The target is a dTTP/UTP pyrophosphatase from Gammaproteobacteria, possibly a single domain of it, with the sequence: MDFILASASPRRAELLCQLGLSFKIHAADIDETLNTHEKALDYVLRMARTKGQVVSEHYPPEAVVIAADTVVCLEQTIMGKPKNQSDSESMLTQLSSQTHNVHTALVVIYQNDLRHCICSSEVTFRALTPLEIERYWQTGEPIDKAGSYAIQGQAARFIQHLTGSYSGVMGLPLYELDQLLKPVLMAAENK

The starting design is a 63-residue minibinder with the sequence: HHLSNEELIELYRIIFIYLRKLKVELADLGDEESRELIDFLSEMEAEVYIAKEEEEQKAARQQ

The predicted pose of the binder on its target:
């Protein structure tokens, strides 16, 4: 079976490797504009579906396309990837001493059948000082991360509590992915 | 002269360090070309990770 990861995220590639799958990376450039009044869960699912669908058009139906998208939400505010250092520091200042949600939508496409789920987690930050926020940017870790942080890295020391999925917060929920792949693998075996 | 599996794994770790440093420098520039290069460097980082995993698996099988 040919597996395609429709993401340029190094963390998603890292996680997919943990399942022992061989795969290709094929990221699509899509319009990630948030629609007016769009809710975080609708947005994150729409992004994951769009990434998967655009990429699947380049492959035969027998290829398994895996796509995901991750948003960090503080109440009604959706935090994407930081545009620059100032944006990152603003995001982390807002997340300081707060509990926020992380939602990762996961999409698997096989034989033009699209399966999906959303994995939601809660993350609580301790109080962060401006100096630690500034130093964190210099590590390069917050670049290309929703909410300007990575749970797996140096920002782990900011995190007081997690309720939910560690791999989901990292960007590819492995339990949910395994569940979505089972019917796909069973269908391939019965052909 | 060929690199051993251990030397290749260490080379990949060094590449990770420099890819991340380049992303910081490019992010400080803030223009569209720099953002596109950051995306490219992130994809390279993912490919280097896969290559490193393959070399680690080869080393484990040779034990």
């Amino acid at each position: 079976m040919d597996f395609i990861l429709a993401s340029a995220s190094p963390r998603r590639a890292e996680l997919l490797c943990q399942l022992g799958l061989s795969f290709k990376i094929h990221a699509a450039d899509i319009d990630e504009t948030l629609n007016t009044h769009e809710k975080a869960l609708d947005y994150v699912l729409r992004m994951a579906r769009t990434k998967g669908q655009v990429v699947s058009e380049h492959y035969p139906p027998e290829a398994v396309v895996i796509a995901a998208d991750t948003v960090v939400c503080l109440e009604q505010t959706i935090m994407g990837k930081p545009k620059n250092q100032s944006d990152s520091e603003s995001m982390l200042t807002q997340l300081s001493s707060q509990t926020h949600n992380v939602h990762t939508a996961l999409v698997v496409i096989y034989q033009n059948d699209l399966r999906h789920c959303i994995c939601s987690s809660e993350v609580t930050f301790r109080a962060l000082t401006p100096l630690e926020i500034e130093r964190y940017w210099q590590t390069g870790e917050p670049i290309d991360k929703a909410g300007s942080y990575a749970i797996q890295g140096q920002a782990a020391r900011f995190i007081q509590h997690l309720t939910g999925s560690y791999s989901g917060v990292m960007g590819l929920p492995l339990y949910e992915l395994d569940q979505l792949l089972k019917p796909v693998l069973m269908a391939a075996e019965n052909k | 002269h060929h690199l051993s599996n251990e030397e290749l794994i260490e080379l990949y770790r060094i590449i990770f360090i420099y890819l991340r440093k380049l992303k910081v420098e490019l992010a400080d520039l803030g223009d569209e070309e720099s953002r596109e290069l950051i995306d490219f460097l992130s994809e390279m980082e993912a490919e280097v990770y896969i290559a490193k995993e393959e070399e680690e698996q080869k080393a484990a099988r040779q034990q």

The site has two patches. The binder's first helix lies against target W137 and I143, while its second runs from target I143 and D144 across A8, P10, E14, C17, F23 and I25. All structures and binding effects here are computed by a model, and none is measured. Residues belong to the binder unless marked as the target's, and each mutant is built on the current lead, initially the starting design.

The first mutant combines D39K and E45V on the second helix. D39 has no steady partner, while E45 rests on target P10. For this variant, the predicted strength of binding shrinks. The model cannot place it with confidence, so no new contacts can be described. Short, branched valine may cover the proline poorly, though the charge reversal at 39 could also contribute.

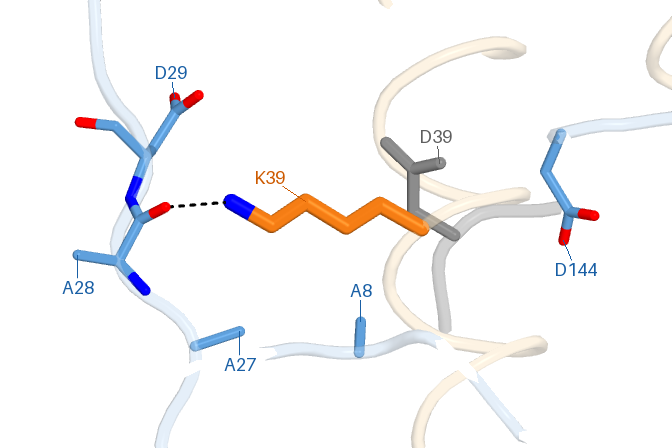
D39K near target A8, D29 and D144, with the old side chain gray, the new one orange and target residues blue. Throughout, dashed lines are the polar contacts of just the one model drawn; the text goes by what most predictions agree on, which may be fewer bonds.

K23E is paired with E45A. On the first helix, K23 only grazes target I143 and D144, and E45 lies on target P10. The model expects binding to fall, and again offers no reliable pose. Glutamate at 23 would plausibly repel target D144, and alanine at 45 leaves little side chain to meet the proline.

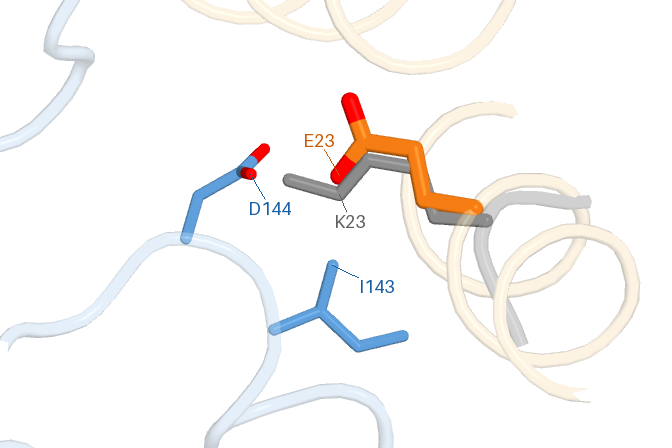
K23E, overlaid on the earlier design's pose, beside target I143 and D144.

E43Y and E53H both alter the second helix, where E43 packs against target A8 and I25 and E53 has no lasting contact. Against the current lead, the pair is predicted to make a better binder, and this mutant takes over as lead. Y43 keeps both partners, H53 reaches target C17, and I50 adds target A13. An aromatic ring probably suits these nonpolar neighbours better than a carboxylate does, but the two substitutions share the credit.

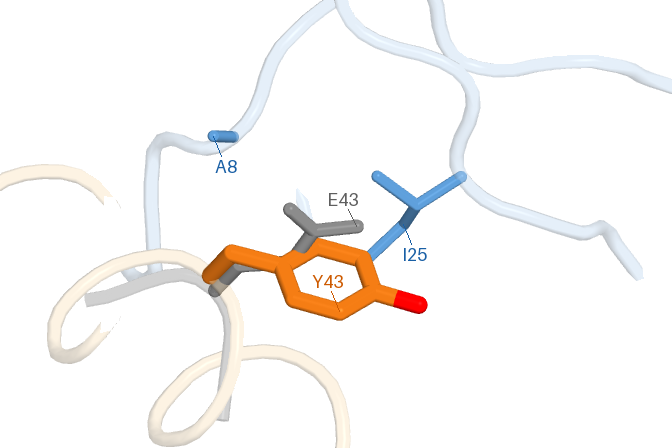
E43Y with target A8 and I25.

A27G and D28T change the first helix, where A27 packs against target W137 and I143 and D28 hydrogen-bonds to that tryptophan. Benchmarked against the current lead, the mutant ranks about equally for predicted binding and is not adopted. Threonine preserves the hydrogen bond, while glycine merely brushes the surface. R20, V24 and Y49 gain target T139, Q138 and P10 respectively, but Y49 loses target C17 and I50 loses target A13. These gains and losses may cancel.

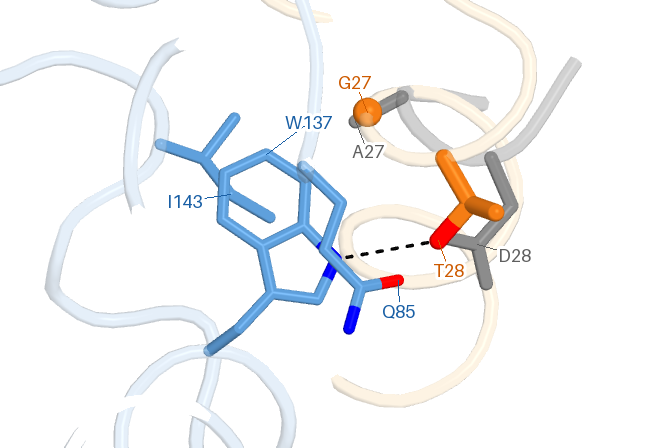
A27G and D28T with target Q85, W137 and I143.

S42G and A46L fall in the middle of the second helix. S42 hydrogen-bonds to target D144, and A46 sits against target P10. Next to the current lead, this mutant is predicted to bind far worse. No dependable pose emerges. Leucine may be too large for the space beside the proline, while glycine removes a polar side chain and tends to loosen a helix.

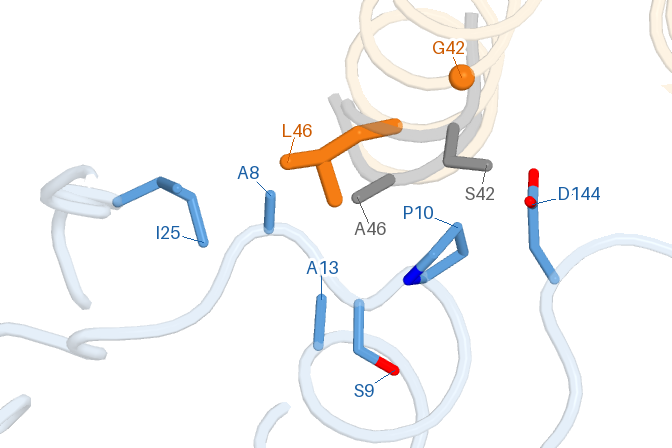
A46L and S42G near target A8, P10, A13 and D144.

In R20F with K23R, the old R20 has no steady contact, whereas K23 in the current lead forms a salt bridge with target D144. The predicted consequence is weakened binding. F20 packs against target G140 and R23 retains the salt bridge, so the contacts do not explain the decline.

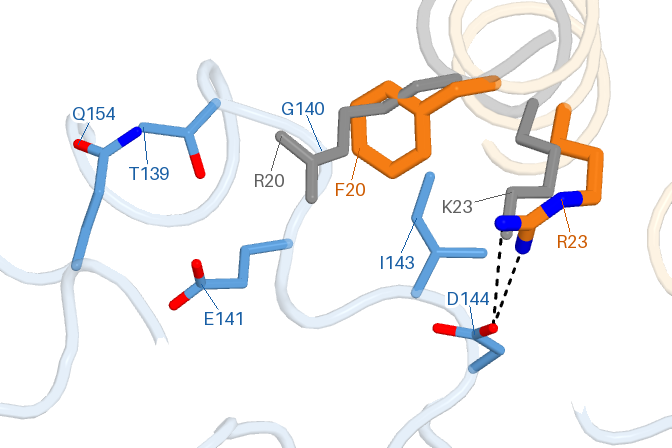
K23R and R20F near target G140, I143 and D144.

R20G and R35L remove two arginines, the first without a steady partner and the second just touching target K83. The computed strength of binding persists at about the same level, and the lead is unchanged. G20 makes no steady contact, L35 packs against target K83, and the hydrogen bond from D28 to target W137 disappears. Neither arginine, nor that bond, appears essential.

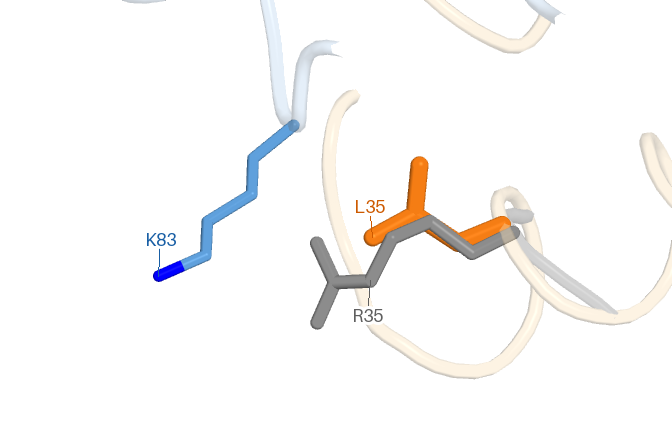
R35L beside target K83.

R35P is combined with E45R. R35 only skims target K83, but E45 covers target P10 and forms a salt bridge with target R11, although it also lies near the like-charged target D144. The model expects binding to fall steeply. It finds no convincing pose. Arginine at 45 would turn attraction to target R11 into repulsion, and proline, lacking a backbone NH, may distort the second helix.

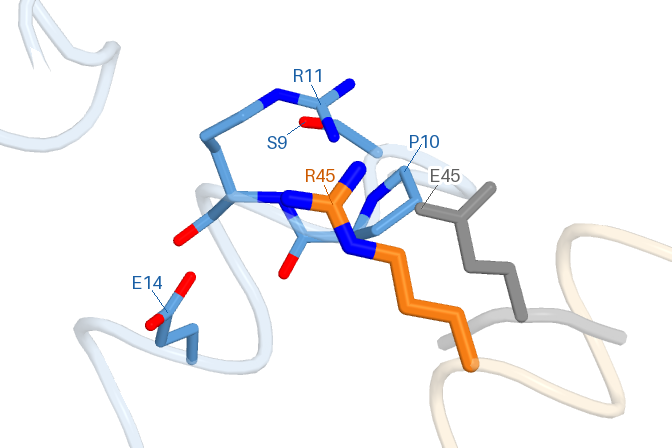
E45R, overlaid on the earlier design's pose, near target P10, R11 and E14.

S42A and Y49D replace the serine bonded to target D144 and the tyrosine lying on target E14 and C17. Against the current lead, they are predicted to leave a much poorer binder, whose placement is uncertain. Aspartate at 49 would exchange a broad packing surface for a negative charge beside target E14, a likely penalty, and alanine at 42 cannot make the side-chain hydrogen bond.

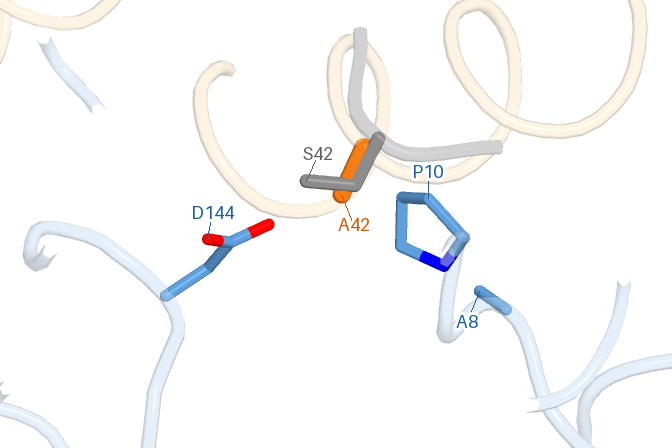
S42A with target A8, P10 and D144.

I38M, A46R and I50M alter three nonpolar contacts: I38 with target I143, A46 with target P10, and I50 with target A13, F23 and I25. This mutant ranks far below the current lead for predicted binding and has no trustworthy pose. Arginine, like leucine before it, may crowd position 46, and flexible methionines may fit less snugly than isoleucines.

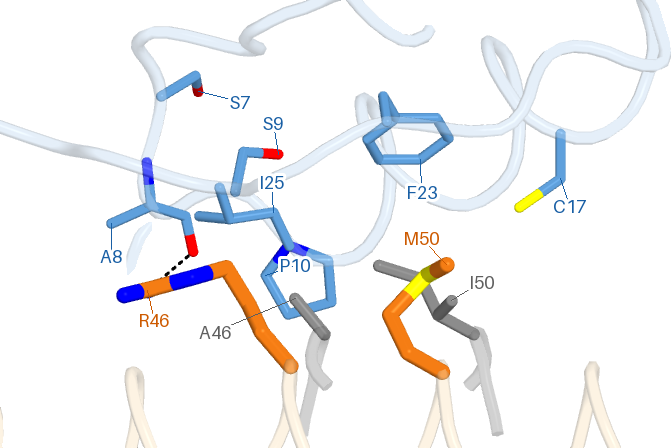
A46R and I50M near target P10, C17, F23 and I25.

V24I, S42D and Y49I span both helices. V24 touches target I143, S42 hydrogen-bonds to target D144, and Y49 covers target E14 and C17. Next to the current lead, the mutant is predicted to bind far better, and it becomes the new lead. I24 extends to target G140 while keeping I143, and I49 packs against target P10 and E14. D42 lies against target P10 and D144, despite sharing the latter's charge, while A46 loses target P10 and I50 loses target A13. Better nonpolar fit from the isoleucines may outweigh that repulsion, though no substitution is tested alone. The serine hydrogen bond is evidently dispensable in this combination.

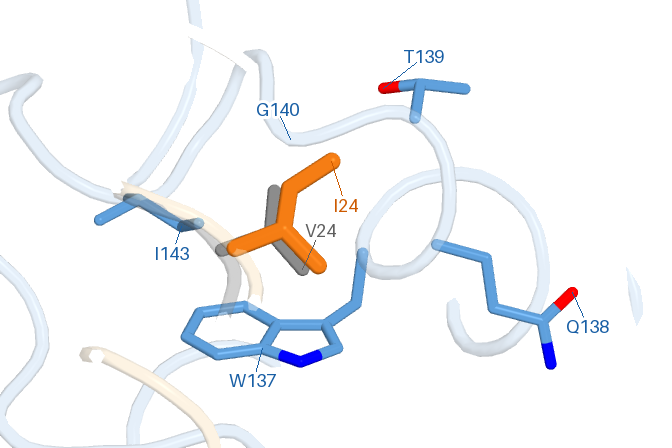
V24I near target T139, G140 and I143.

F16I and L26A reduce two first-helix side chains, neither in steady contact with the target. The predicted consequence is strengthened binding, and both are carried forward in the lead. The new residues also stay clear of the target, but K23 now packs against target I143. The effect is presumably indirect, perhaps a small adjustment in how the helix sits.

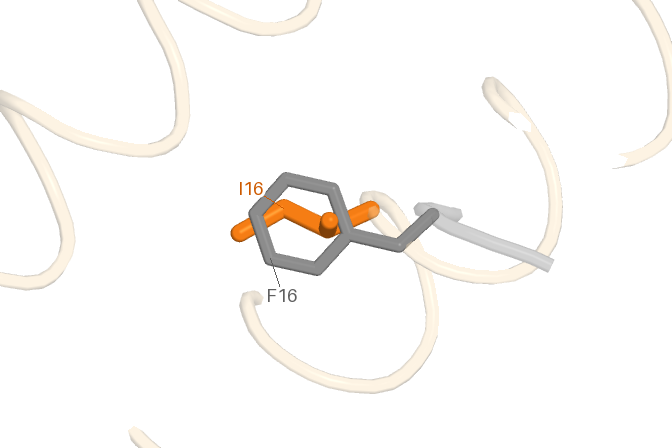
F16I, with no target residue close enough to draw.

E45Q and E47Q neutralize two glutamates, of which E45 rests on target P10 and E47 hardly reaches target I25. The predicted strength of binding shrinks. Both glutamines keep those contacts, but K23 loses its packing against target I143. Since glutamine nearly matches glutamate in shape, charge may matter here, consistent with the earlier salt bridge between E45 and target R11.

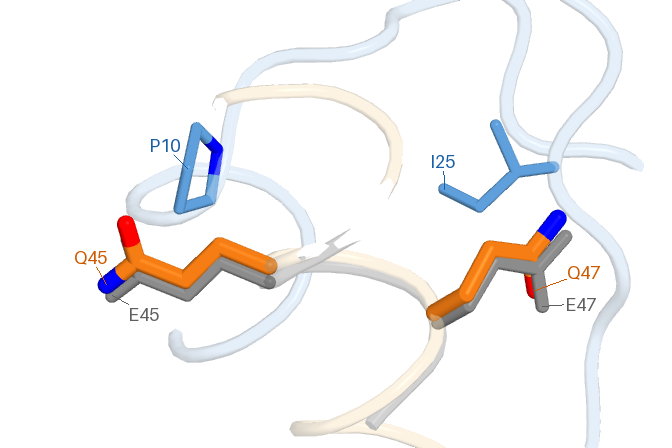
E45Q and E47Q with target P10 and I25.

L11K and L22R put positive charges in place of two first-helix leucines that lack steady target contacts. The model expects binding to hold roughly level, and the current lead stays. Neither new side chain engages the target, which probably explains the tolerance.

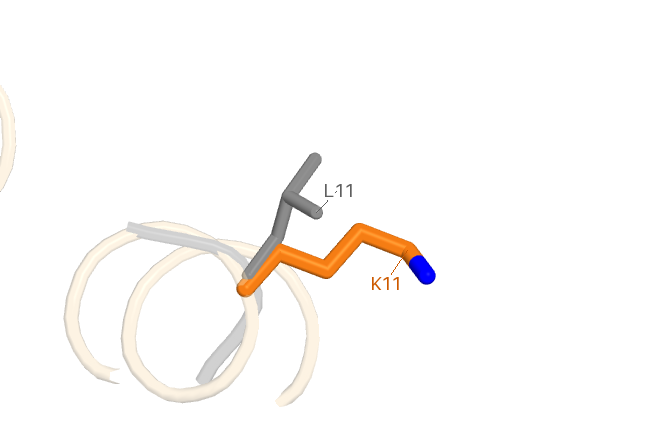
L11K, with no target residue within drawing range.

A27G returns, now with D31S. A27 packs against target I143, and D31, in the loop between the helices, has no steady partner. Against the current lead, the pair is predicted to leave a far poorer binder. Neither new residue holds a contact, and the salt bridge from K23 to target D144 breaks. Instead, L29 meets target W137 and I143, and G30 forms a backbone hydrogen bond with target K83, suggesting a shifted pose. Because A27G was tolerated earlier, the cause may be D31S or the glycine's changed context.

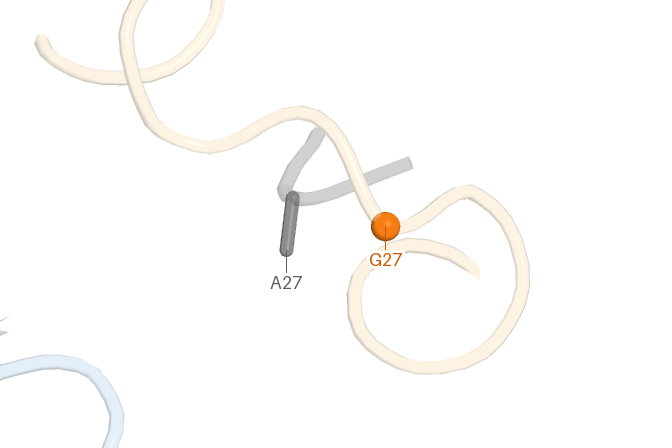
A27G, with the old binder overlaid on the new pose and no target residue near enough to draw.

K23S is paired with E47K. K23 packs against target I143 and D144 and forms a salt bridge with the latter, whereas E47 only grazes target I25. Benchmarked against the current lead, the mutant ranks far lower for predicted binding. S23 makes no steady contact, K47 remains marginal, and A27 loses target I143. R20 takes over the salt bridge but comes near the like-charged target K145, and R35 hydrogen-bonds to the backbone of target I143. Losing the lysine's combined reach and charge is the likelier cause, although the reversal at 47 may contribute.

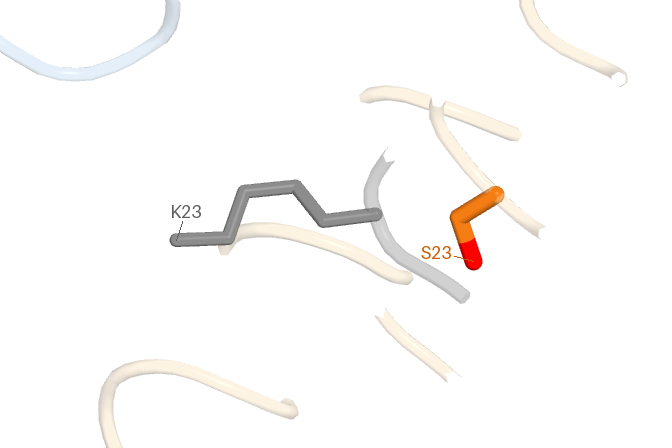
K23S, with the old binder overlaid on the new pose and no target residue in drawing range.

The best design overall carries F16I, V24I, L26A, S42D, E43Y, Y49I and E53H. It is predicted to bind far better than the starting design, with a confidently modelled interface, and its sequence is: HHLSNEELIELYRIIIIYLRKLKIEAADLGDEESRELIDFLDYMEAEVIIAKHEEEQKAARQQ

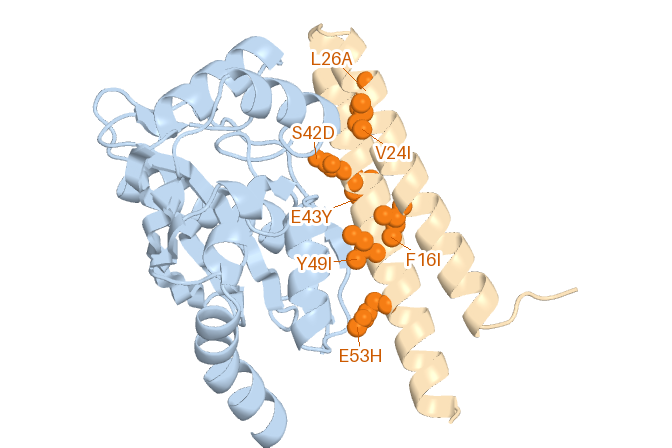
The final complex, with the target pale blue, the binder pale orange and side chains that differ from the start as orange spheres.

For this target, the predictions favor nonpolar packing on both patches, supported by a few charges. Around target I143, they favor isoleucines at 24 and 38, alanine at 27, and a lysine at 23 that also pairs with target D144. Around target P10, they favor glutamate at 45, isoleucine at 49 and a small residue at 46, with aspartate accepted at 42. Tyrosine at 43, isoleucine at 50 and histidine at 53 cover target A8, I25, F23 and C17. Away from the interface, smaller side chains at 16 and 26 are favored together.

The predictions disfavor replacing K23 or E45, enlarging A46, stripping position 42 to glycine or alanine, placing an acid at 49 near target E14, and putting proline in the second helix. Since every mutant carries several substitutions, these preferences for individual positions remain inferences.